Biochemist: A binder has to displace water from a protein surface, covering nonpolar side chains without stranding charged ones. Here the surface belongs to a bacterial methylated-DNA--protein-cysteine methyltransferase, a DNA repair protein.

The target sequence is MKDIFSHIIKVSSQYSAHHTRLNAAYLDTPLGPMIAIADETALYLLEFMDRKAFEQKIIRFLQKTKSKLITEITKPIGSIREELINYFNGTLKNFKTPIHYLGSPFQQKVWQALTKISYGKTKSYLQLAETIGKPTAFRAVAQANSTNPLAIIVPCHRVINANGNLGGYAAGIIRKKWLLEHEAKI

The starting minibinder, 68 residues long, is SSEEERRRAVERAEIMARVLRELVEEGEISAEEALAWAEEYMRTQPFSELFEEMRRVIEELRRKIRAQ

Predicted complex (target, then binder):
Amino acid sequence: MKDIFSHIIKVSSQYSAHHTRLNAAYLDTPLGPMIAIADETALYLLEFMDRKAFEQKIIRFLQKTKSKLITEITKPIGSIREELINYFNGTLKNFKTPIHYLGSPFQQKVWQALTKISYGKTKSYLQLAETIGKPTAFRAVAQANSTNPLAIIVPCHRVINANGNLGGYAAGIIRKKWLLEHEAKI
Amino acid sequence: SSEEERRRAVERAEIMARVLRELVEEGEISAEEALAWAEEYMRTQPFSELFEEMRRVIEELRRKIRAQ
């Protein structure tokens, strides 16, 4: 996985020779390696590196932001690293690392609503759609939930089907189950 | 160190194996989906030769599929 991280850093130079620099970090977690991408003030991306289409997702992100990745630690990178350690240890329940959403207005509305779901609690996709004032759009809400660029800190794992089933793709559902069990512990 | 990396990989695989078994038992994913995921995990993860619990889950899944 560090080879993939190094490759992403190297490839980023091709998209950003004349534009923004963003800071990237490799983060080792109990659920697998993650990449964090931030500027000096806010986190933009936090994603598991072994997900299907991971590289394509990062390339799309780099094209959208016209950015080159550097590996210097910034305040948001240091903050999310510490907060993830404490989250997985069970001592942190609320993230305070500043985040910056890059998505459509509808996507941002969904992601902001996700942050209101408390640690250890869940909502159905329908309840989330109702929260944003669009109860008939729960499929579009589910799709926006699946495009969340900020795993864990924007808690898409806290949204489940009304019948209690986890839903989602098999590749993501294992981590979703673990995260929900983790948050259910007292 | 290489020993520490090995230990972390084994611990992570045990977490994944436990959760994978639970998801199949609860009907959240099929045995076929779980097997595909577990086999890909074994192919792509470093130190997978040490993943004894994941290997047990794979065998359980194979037996379950054959019994259908």

What kind of evidence do we have?

Structural biologist: Every structure and every statement about binding here comes from computation, with no experiment behind it. The starting sequence is our working design, and it has no reliably predicted position on the target.

Biochemist: Take the binder's leucine 23 to tryptophan, in its first helix, with glutamate 28 to phenylalanine, in the following loop.

Structural biologist: Neither original residue has a dependable contact. Predicted affinity is lower. Large aromatics offer more surface to bury, but this mutant finds no definite place to bury it.

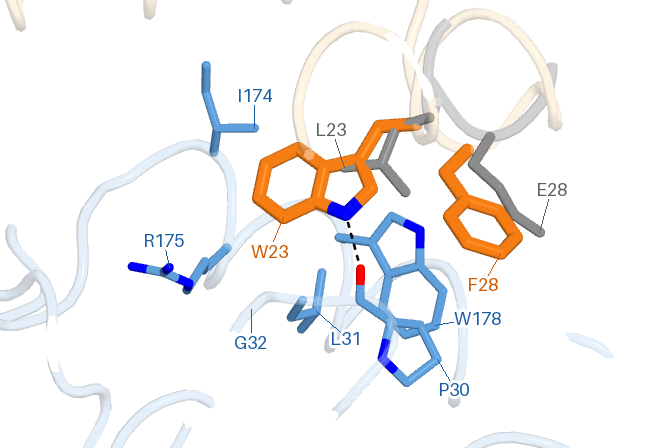
Leucine 23 to tryptophan and glutamate 28 to phenylalanine near target Leu31, Ile174 and Trp178, with the old binder overlaid on the new pose, old side chains gray, new ones orange and target residues blue. Throughout, dashed lines are the polar contacts of just the one model drawn; the text counts only contacts that most of the models share.

Biochemist: What about arginine 18 to glutamine, in the first helix?

Structural biologist: Arg18 has no established partner in the starting model. Computed binding goes down. Glutamine stays polar while giving up the charge, but with the placement still uncertain, no contact explains the loss.

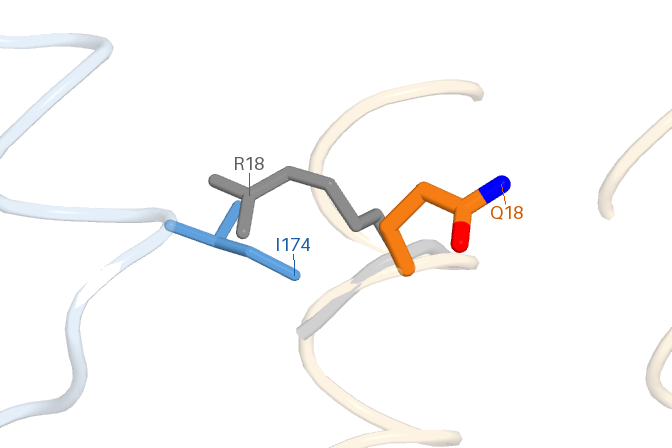
Arginine 18 to glutamine near target Ile174, with the old binder overlaid on the new pose.

Biochemist: And leucine 23 to phenylalanine alone?

Structural biologist: Leu23's neighbors on the target are unknown at this point. The mutant is inferior by the score and remains unplaced. A rigid ring may suit this position less well than a branched aliphatic chain.

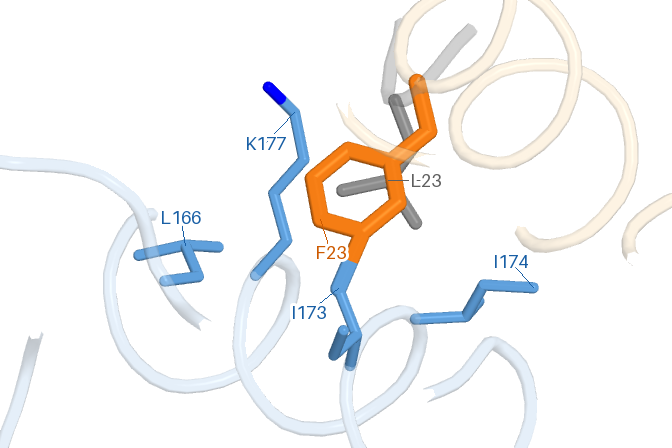
Leucine 23 to phenylalanine, with target Leu166, Ile173, Ile174 and Lys177.

Biochemist: Valine 19 to phenylalanine, in the first helix, with glutamate 28 to isoleucine?

Structural biologist: No contacts can be assigned to Val19 or Glu28. Predicted affinity falls. Both substitutions add nonpolar surface, yet no convincing complex emerges.

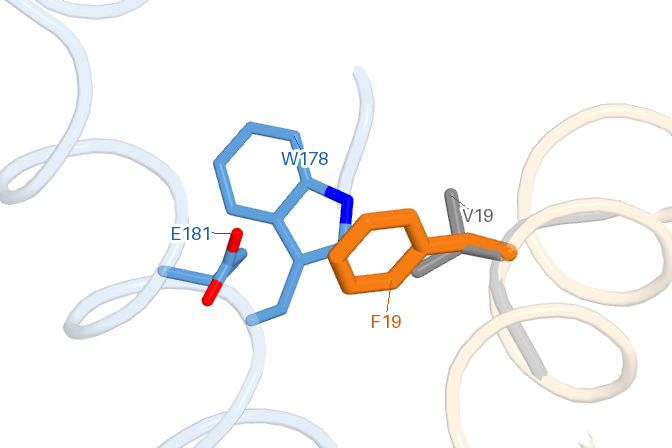
Valine 19 to phenylalanine near target Trp178 and Glu181, with the old binder superimposed on the new pose.

Biochemist: Leucine 20 to glutamate and glutamate 26 to arginine?

Structural biologist: Both lie in the first helix, without known partners. Computed binding drops, and the docking stays ambiguous. Putting a charge in place of leucine could disturb nonpolar packing, though the charge reversal at 26 might equally be responsible.

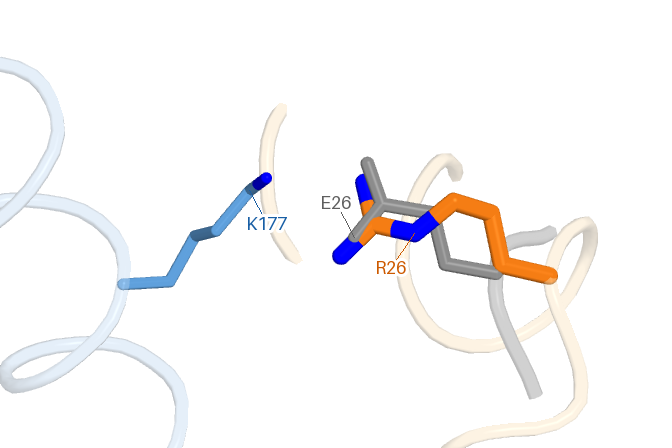
Glutamate 26 to arginine, with target Lys177.

Biochemist: What happens with glutamine 68 to arginine?

Structural biologist: Gln68 is the binder's last residue and has no identifiable target contact. Predicted affinity is about the same. The added charge brings no clear binding mode, and the substitution is not kept.

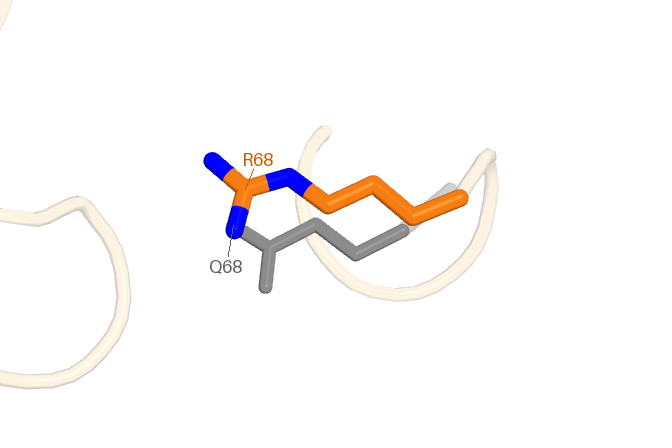
Glutamine 68 to arginine, with no target residue close enough to draw.

Biochemist: Leucine 23 to lysine, together with glutamate 28 to aspartate?

Structural biologist: Again, the old residues have no trustworthy contacts. This pair is inferior by the score. One substitution adds a charge and the other shortens an acid, but without a settled complex I cannot apportion the effect.

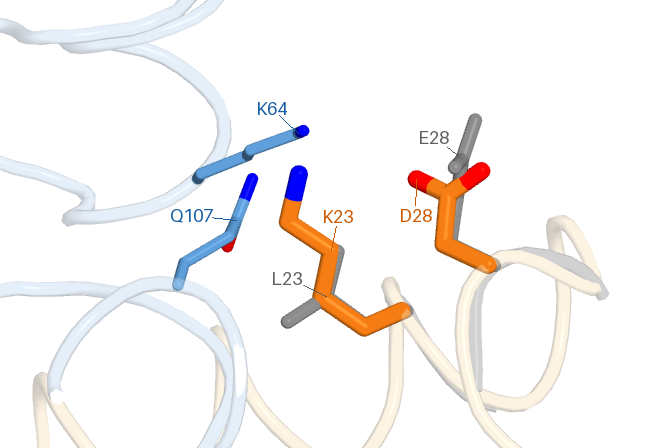
Leucine 23 to lysine and glutamate 28 to aspartate near target Lys64 and Gln107, with the old binder overlaid on the new pose.

Biochemist: Leucine 20 to methionine, with glutamate 33 to aspartate in the second helix?

Structural biologist: What Leu20 and Glu33 touch is unresolved. Computed binding goes down, and the interface stays undefined. Aspartate generally favors helices less than glutamate does, which might contribute.

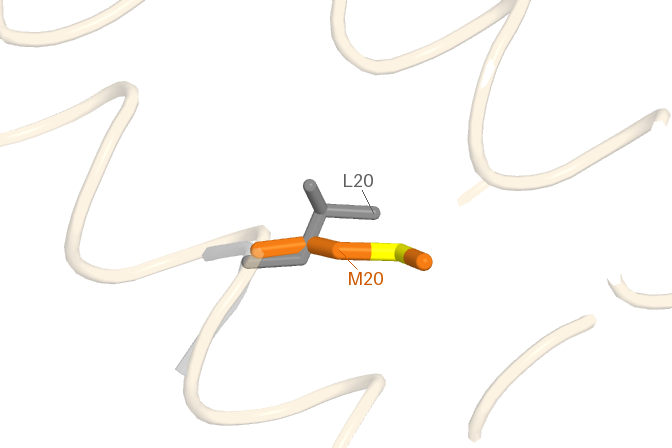
Leucine 20 to methionine, with the old binder overlaid on the new pose and no target residue near enough to show.

Biochemist: Methionine 16 to tyrosine and glutamate 26 to threonine?

Structural biologist: Neither first-helix residue has a firm partner. Predicted affinity is essentially unchanged, and the mutant still has no clear site. The working design stays as it is.

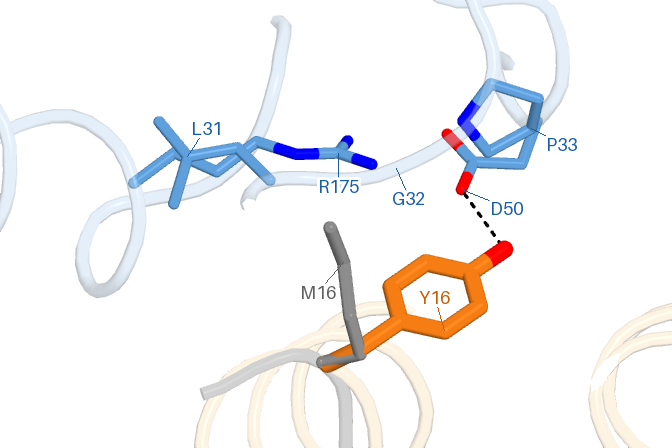
Methionine 16 to tyrosine near target Leu31, Pro33, Asp50 and Arg175, with the old binder superimposed on the new pose.

Biochemist: Arginine 12 to proline, methionine 16 to asparagine and leucine 20 to phenylalanine?

Structural biologist: These run along one face of the first helix, with no assignable contacts. Computed binding declines, and the placement remains doubtful. Proline lacks the backbone NH that a helix needs, so distortion is plausible, though it is not tested alone.

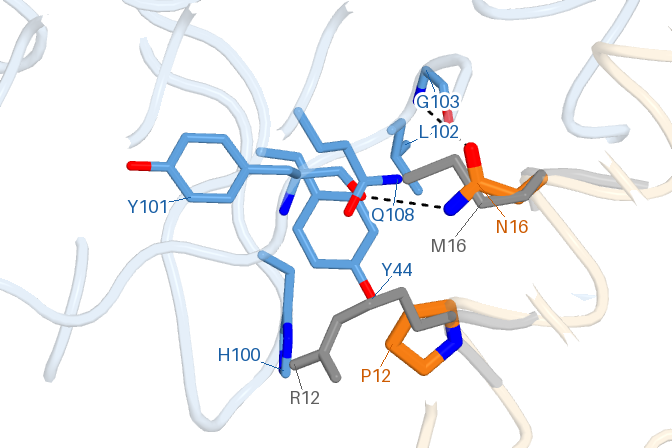
Arginine 12 to proline and methionine 16 to asparagine near target Tyr44, Tyr101 and Leu102, with the old binder overlaid on the new pose.

Biochemist: Arginine 8 to glycine, in the first helix, with glutamine 45 to asparagine, in a loop?

Structural biologist: The starting model gives neither a reliable neighbor on the target. By the score, the mutant is inferior. Glycine may loosen the helix, but there is no credible interface to inspect.

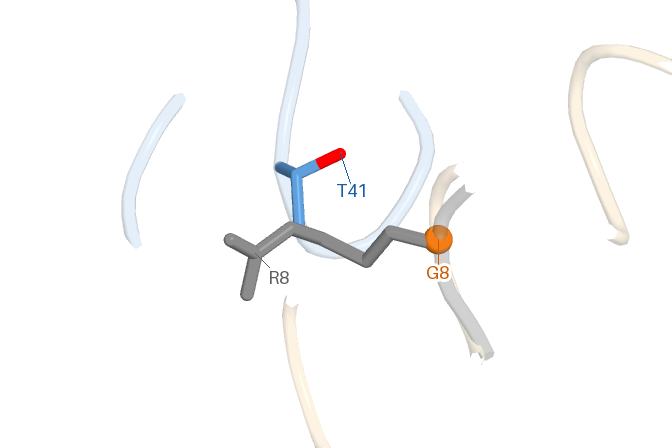
Arginine 8 to glycine near target Thr41, with the old binder overlaid on the new pose.

Biochemist: Isoleucine 15 to leucine, glutamate 22 to isoleucine and glutamate 33 to tyrosine?

Structural biologist: Ile15 and Glu22 sit in the first helix and Glu33 in the second, all without defined partners. Predicted affinity is lower. Trading two acids for bulky, uncharged residues fails to anchor this mutant, so the starting sequence remains the working design.

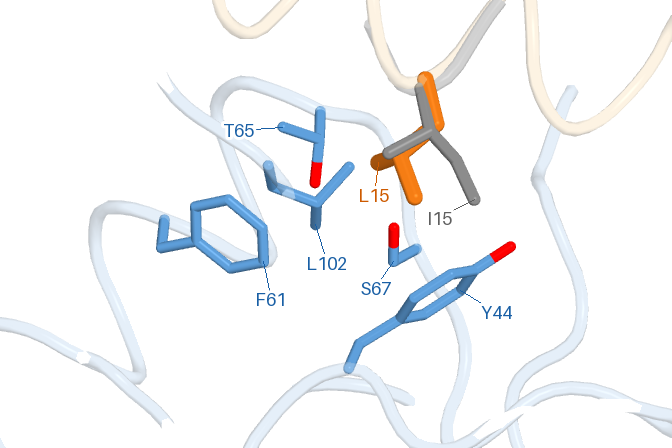
Isoleucine 15 to leucine near target Tyr44, Phe61 and Leu102, with the old binder superimposed on the new pose.

Biochemist: Glutamate 22 to aspartate and glutamate 33 to methionine?

Structural biologist: Neither glutamate has a dependable contact. Computed binding goes up sharply, and this mutant becomes the working design. It now has a well-defined position, with the binder's Met33 resting against target Ile174. The binder's Asp22 lies near target Glu181, a pairing of like charges that should be unfavorable in itself.

A flexible, nonpolar methionine may fit beside Ile174 in a way that an acid or a bulky tyrosine does not, and the shorter acid at 22 may lessen repulsion. Both are inferences, since neither substitution appears alone.

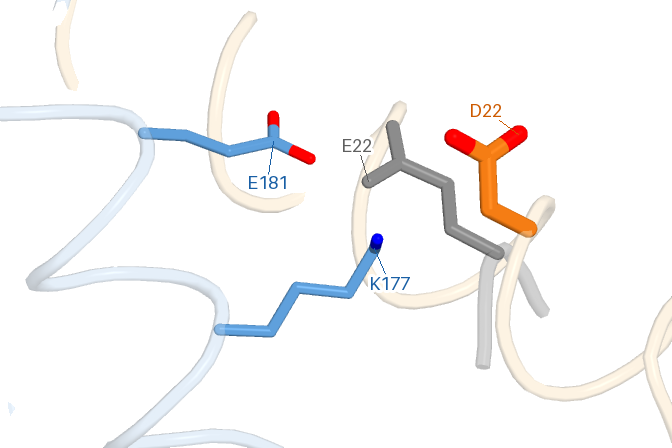
Glutamate 22 to aspartate, with target Lys177 and Glu181.

Biochemist: Glutamate 11 to arginine, arginine 12 to leucine and arginine 18 to leucine?

Structural biologist: In the working design, these first-helix residues all engage the target. Glu11 forms a salt bridge with target Lys185, and Arg18 with target Glu181. Arg12 lies against the target's Pro30, Phe88 and Trp178. It hydrogen-bonds to Asn89 and the Phe88 backbone, while its own backbone hydrogen-bonds to Trp178.

Predicted affinity is far lower, the defined placement disappears, and the mutant is set aside. Arginine at 11 would face a positive lysine, and leucine can supply neither a salt bridge nor side-chain hydrogen bonds. Losing that polar network is the likely cause, although the individual costs cannot be separated.

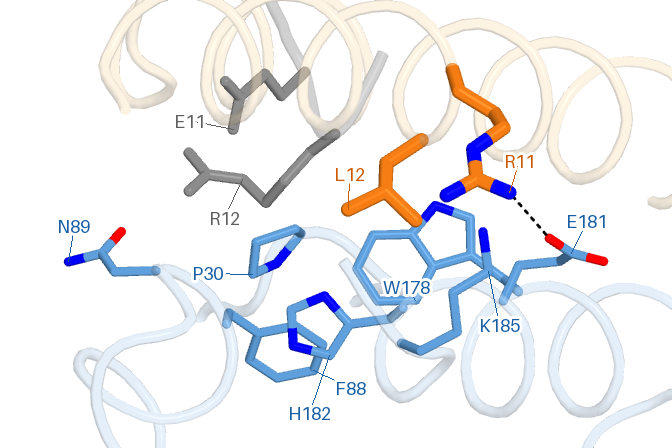
Arginine 12 to leucine and glutamate 11 to arginine, with target Pro30, Phe88, Asn89, Trp178, Glu181, His182 and Lys185.

Biochemist: What about arginine 8 to histidine?

Structural biologist: Arg8, early in the first helix, rests on target Asn89. The mutant is superior by the score, so His8 joins the working design. Histidine keeps the Asn89 contact, and farther along the helix the binder's Val19 now touches target Glu181. A compact ring may let the helix settle more closely, but the contacts at position 8 do not themselves explain the gain.

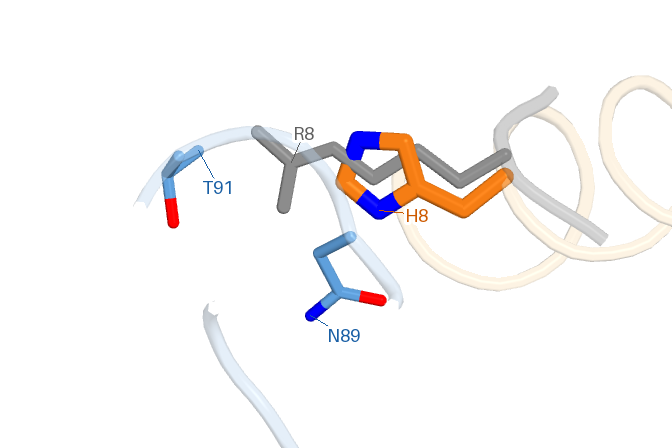
Arginine 8 to histidine, with target Asn89 and Thr91.

Biochemist: Serine 2 to threonine, isoleucine 29 to valine and tryptophan 37 to phenylalanine?

Structural biologist: Ser2, near the start of the first helix, makes no consistent target contact. Ile29, in the loop, touches target Ile174. Trp37, in the second helix, lies against target Ile174 and Arg175. Computed binding goes up, and all three substitutions are carried forward.

Thr2 still has no lasting partner. Val29 now meets the target's Ala170, Ile173 and Ile174, while Phe37 meets Ala171 and Ile174. The binder's Met33 gains a contact with Ala170, and its Glu28 loses one with Ile173. Alanines protrude very little, so smaller binder side chains may allow a closer approach to this stretch of helix. The credit belongs to the combination.

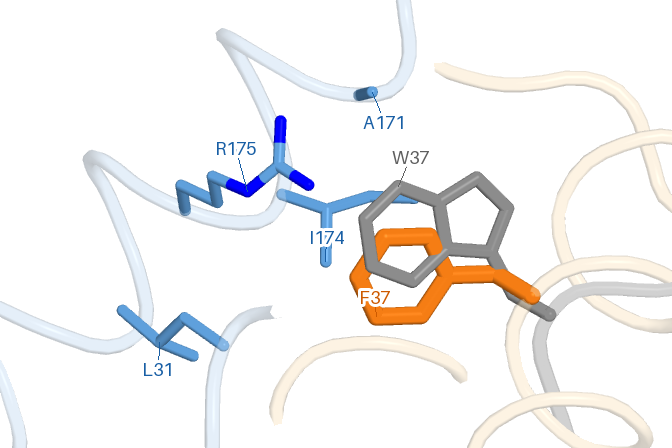
Tryptophan 37 to phenylalanine, with target Leu31, Ala171, Ile174 and Arg175.

Biochemist: Arginine 12 to tyrosine and arginine 18 to tyrosine?

Structural biologist: Arg12 still has its packing and hydrogen bonds around the target's Pro30, Phe88, Asn89 and Trp178, and Arg18 its salt bridge to target Glu181. Predicted affinity falls steeply, so the working design keeps both arginines.

Tyr12 preserves the packing and the bond to the Phe88 backbone, but the hydrogen bonds to Asn89 and Trp178 are gone. Tyr18 finds no stable partner. The binder shifts, separating its Ile15 from target His182, Val19 from Glu181, and Val29 from Ala170. As with the leucines, nonpolar surface seems unable to replace arginine's charge and multiple hydrogen-bond donors, though both positions again change together.

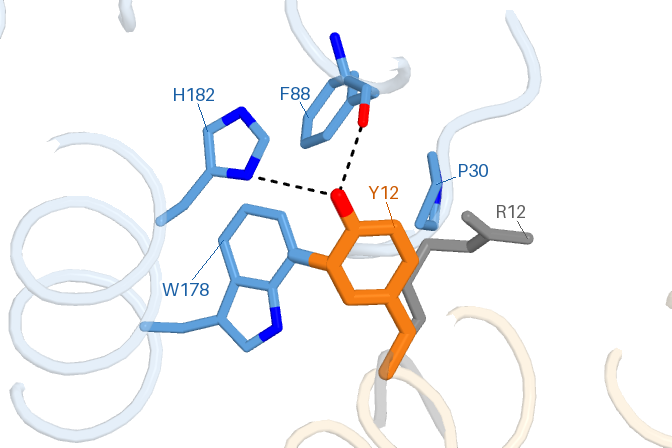
Arginine 12 to tyrosine near target Pro30, Phe88, Trp178 and His182, with the old binder overlaid on the new pose.

Biochemist: Which design comes out best overall?

Structural biologist: The one carrying Thr2, His8, Asp22, Val29, Met33 and Phe37. Its predicted affinity is far higher than that of the start, and its interface is modelled with confidence.

Its sequence is STEEERRHAVERAEIMARVLRDLVEEGEVSAEMALAFAEEYMRTQPFSELFEEMRRVIEELRRKIRAQ

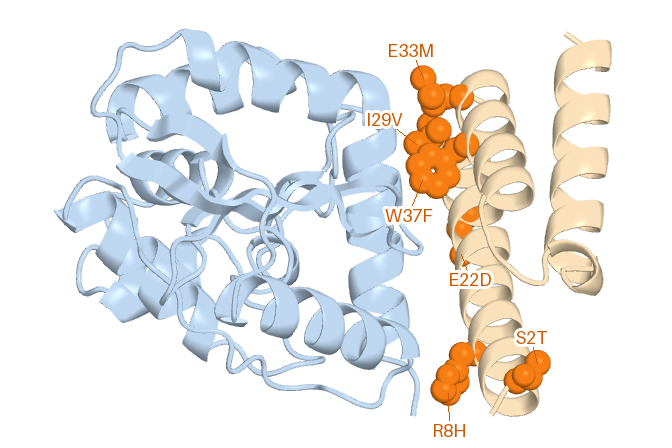
The whole final complex, with the target pale blue, the binder pale orange and side chains that differ from the start as orange spheres.

Biochemist: So what does this target want from a binder?

Structural biologist: The predictions favor nonpolar coverage of the target's Ile174 and Trp178. The binder's Met16 and Val19 touch both, Ile15 covers Trp178 and His182, Leu20 meets Ile174, and Leu23 spans Ile173, Ile174 and Lys177. Moderately sized hydrophobic residues at 29, 33 and 37 extend that patch to the target's Ala170 and Ala171.

They also favor matched polar groups around it: arginine at binder position 12 for target Phe88, Asn89 and Trp178, an acid at 11 for Lys185, and arginine at 18 for Glu181. Histidine is preferred over arginine at 8, beside target Asn89, and the binder's Gln45 touches target Pro30. Asp22 is retained, but its closeness to Glu181 is no evidence that this spot needs an acid.

The predictions argue against replacing the two arginines at 12 and 18 with leucines or tyrosines. More tentatively, because those mutants never dock convincingly, they discourage aromatics at 19 and 23, charges at 20 and 23, and proline or glycine within the first helix.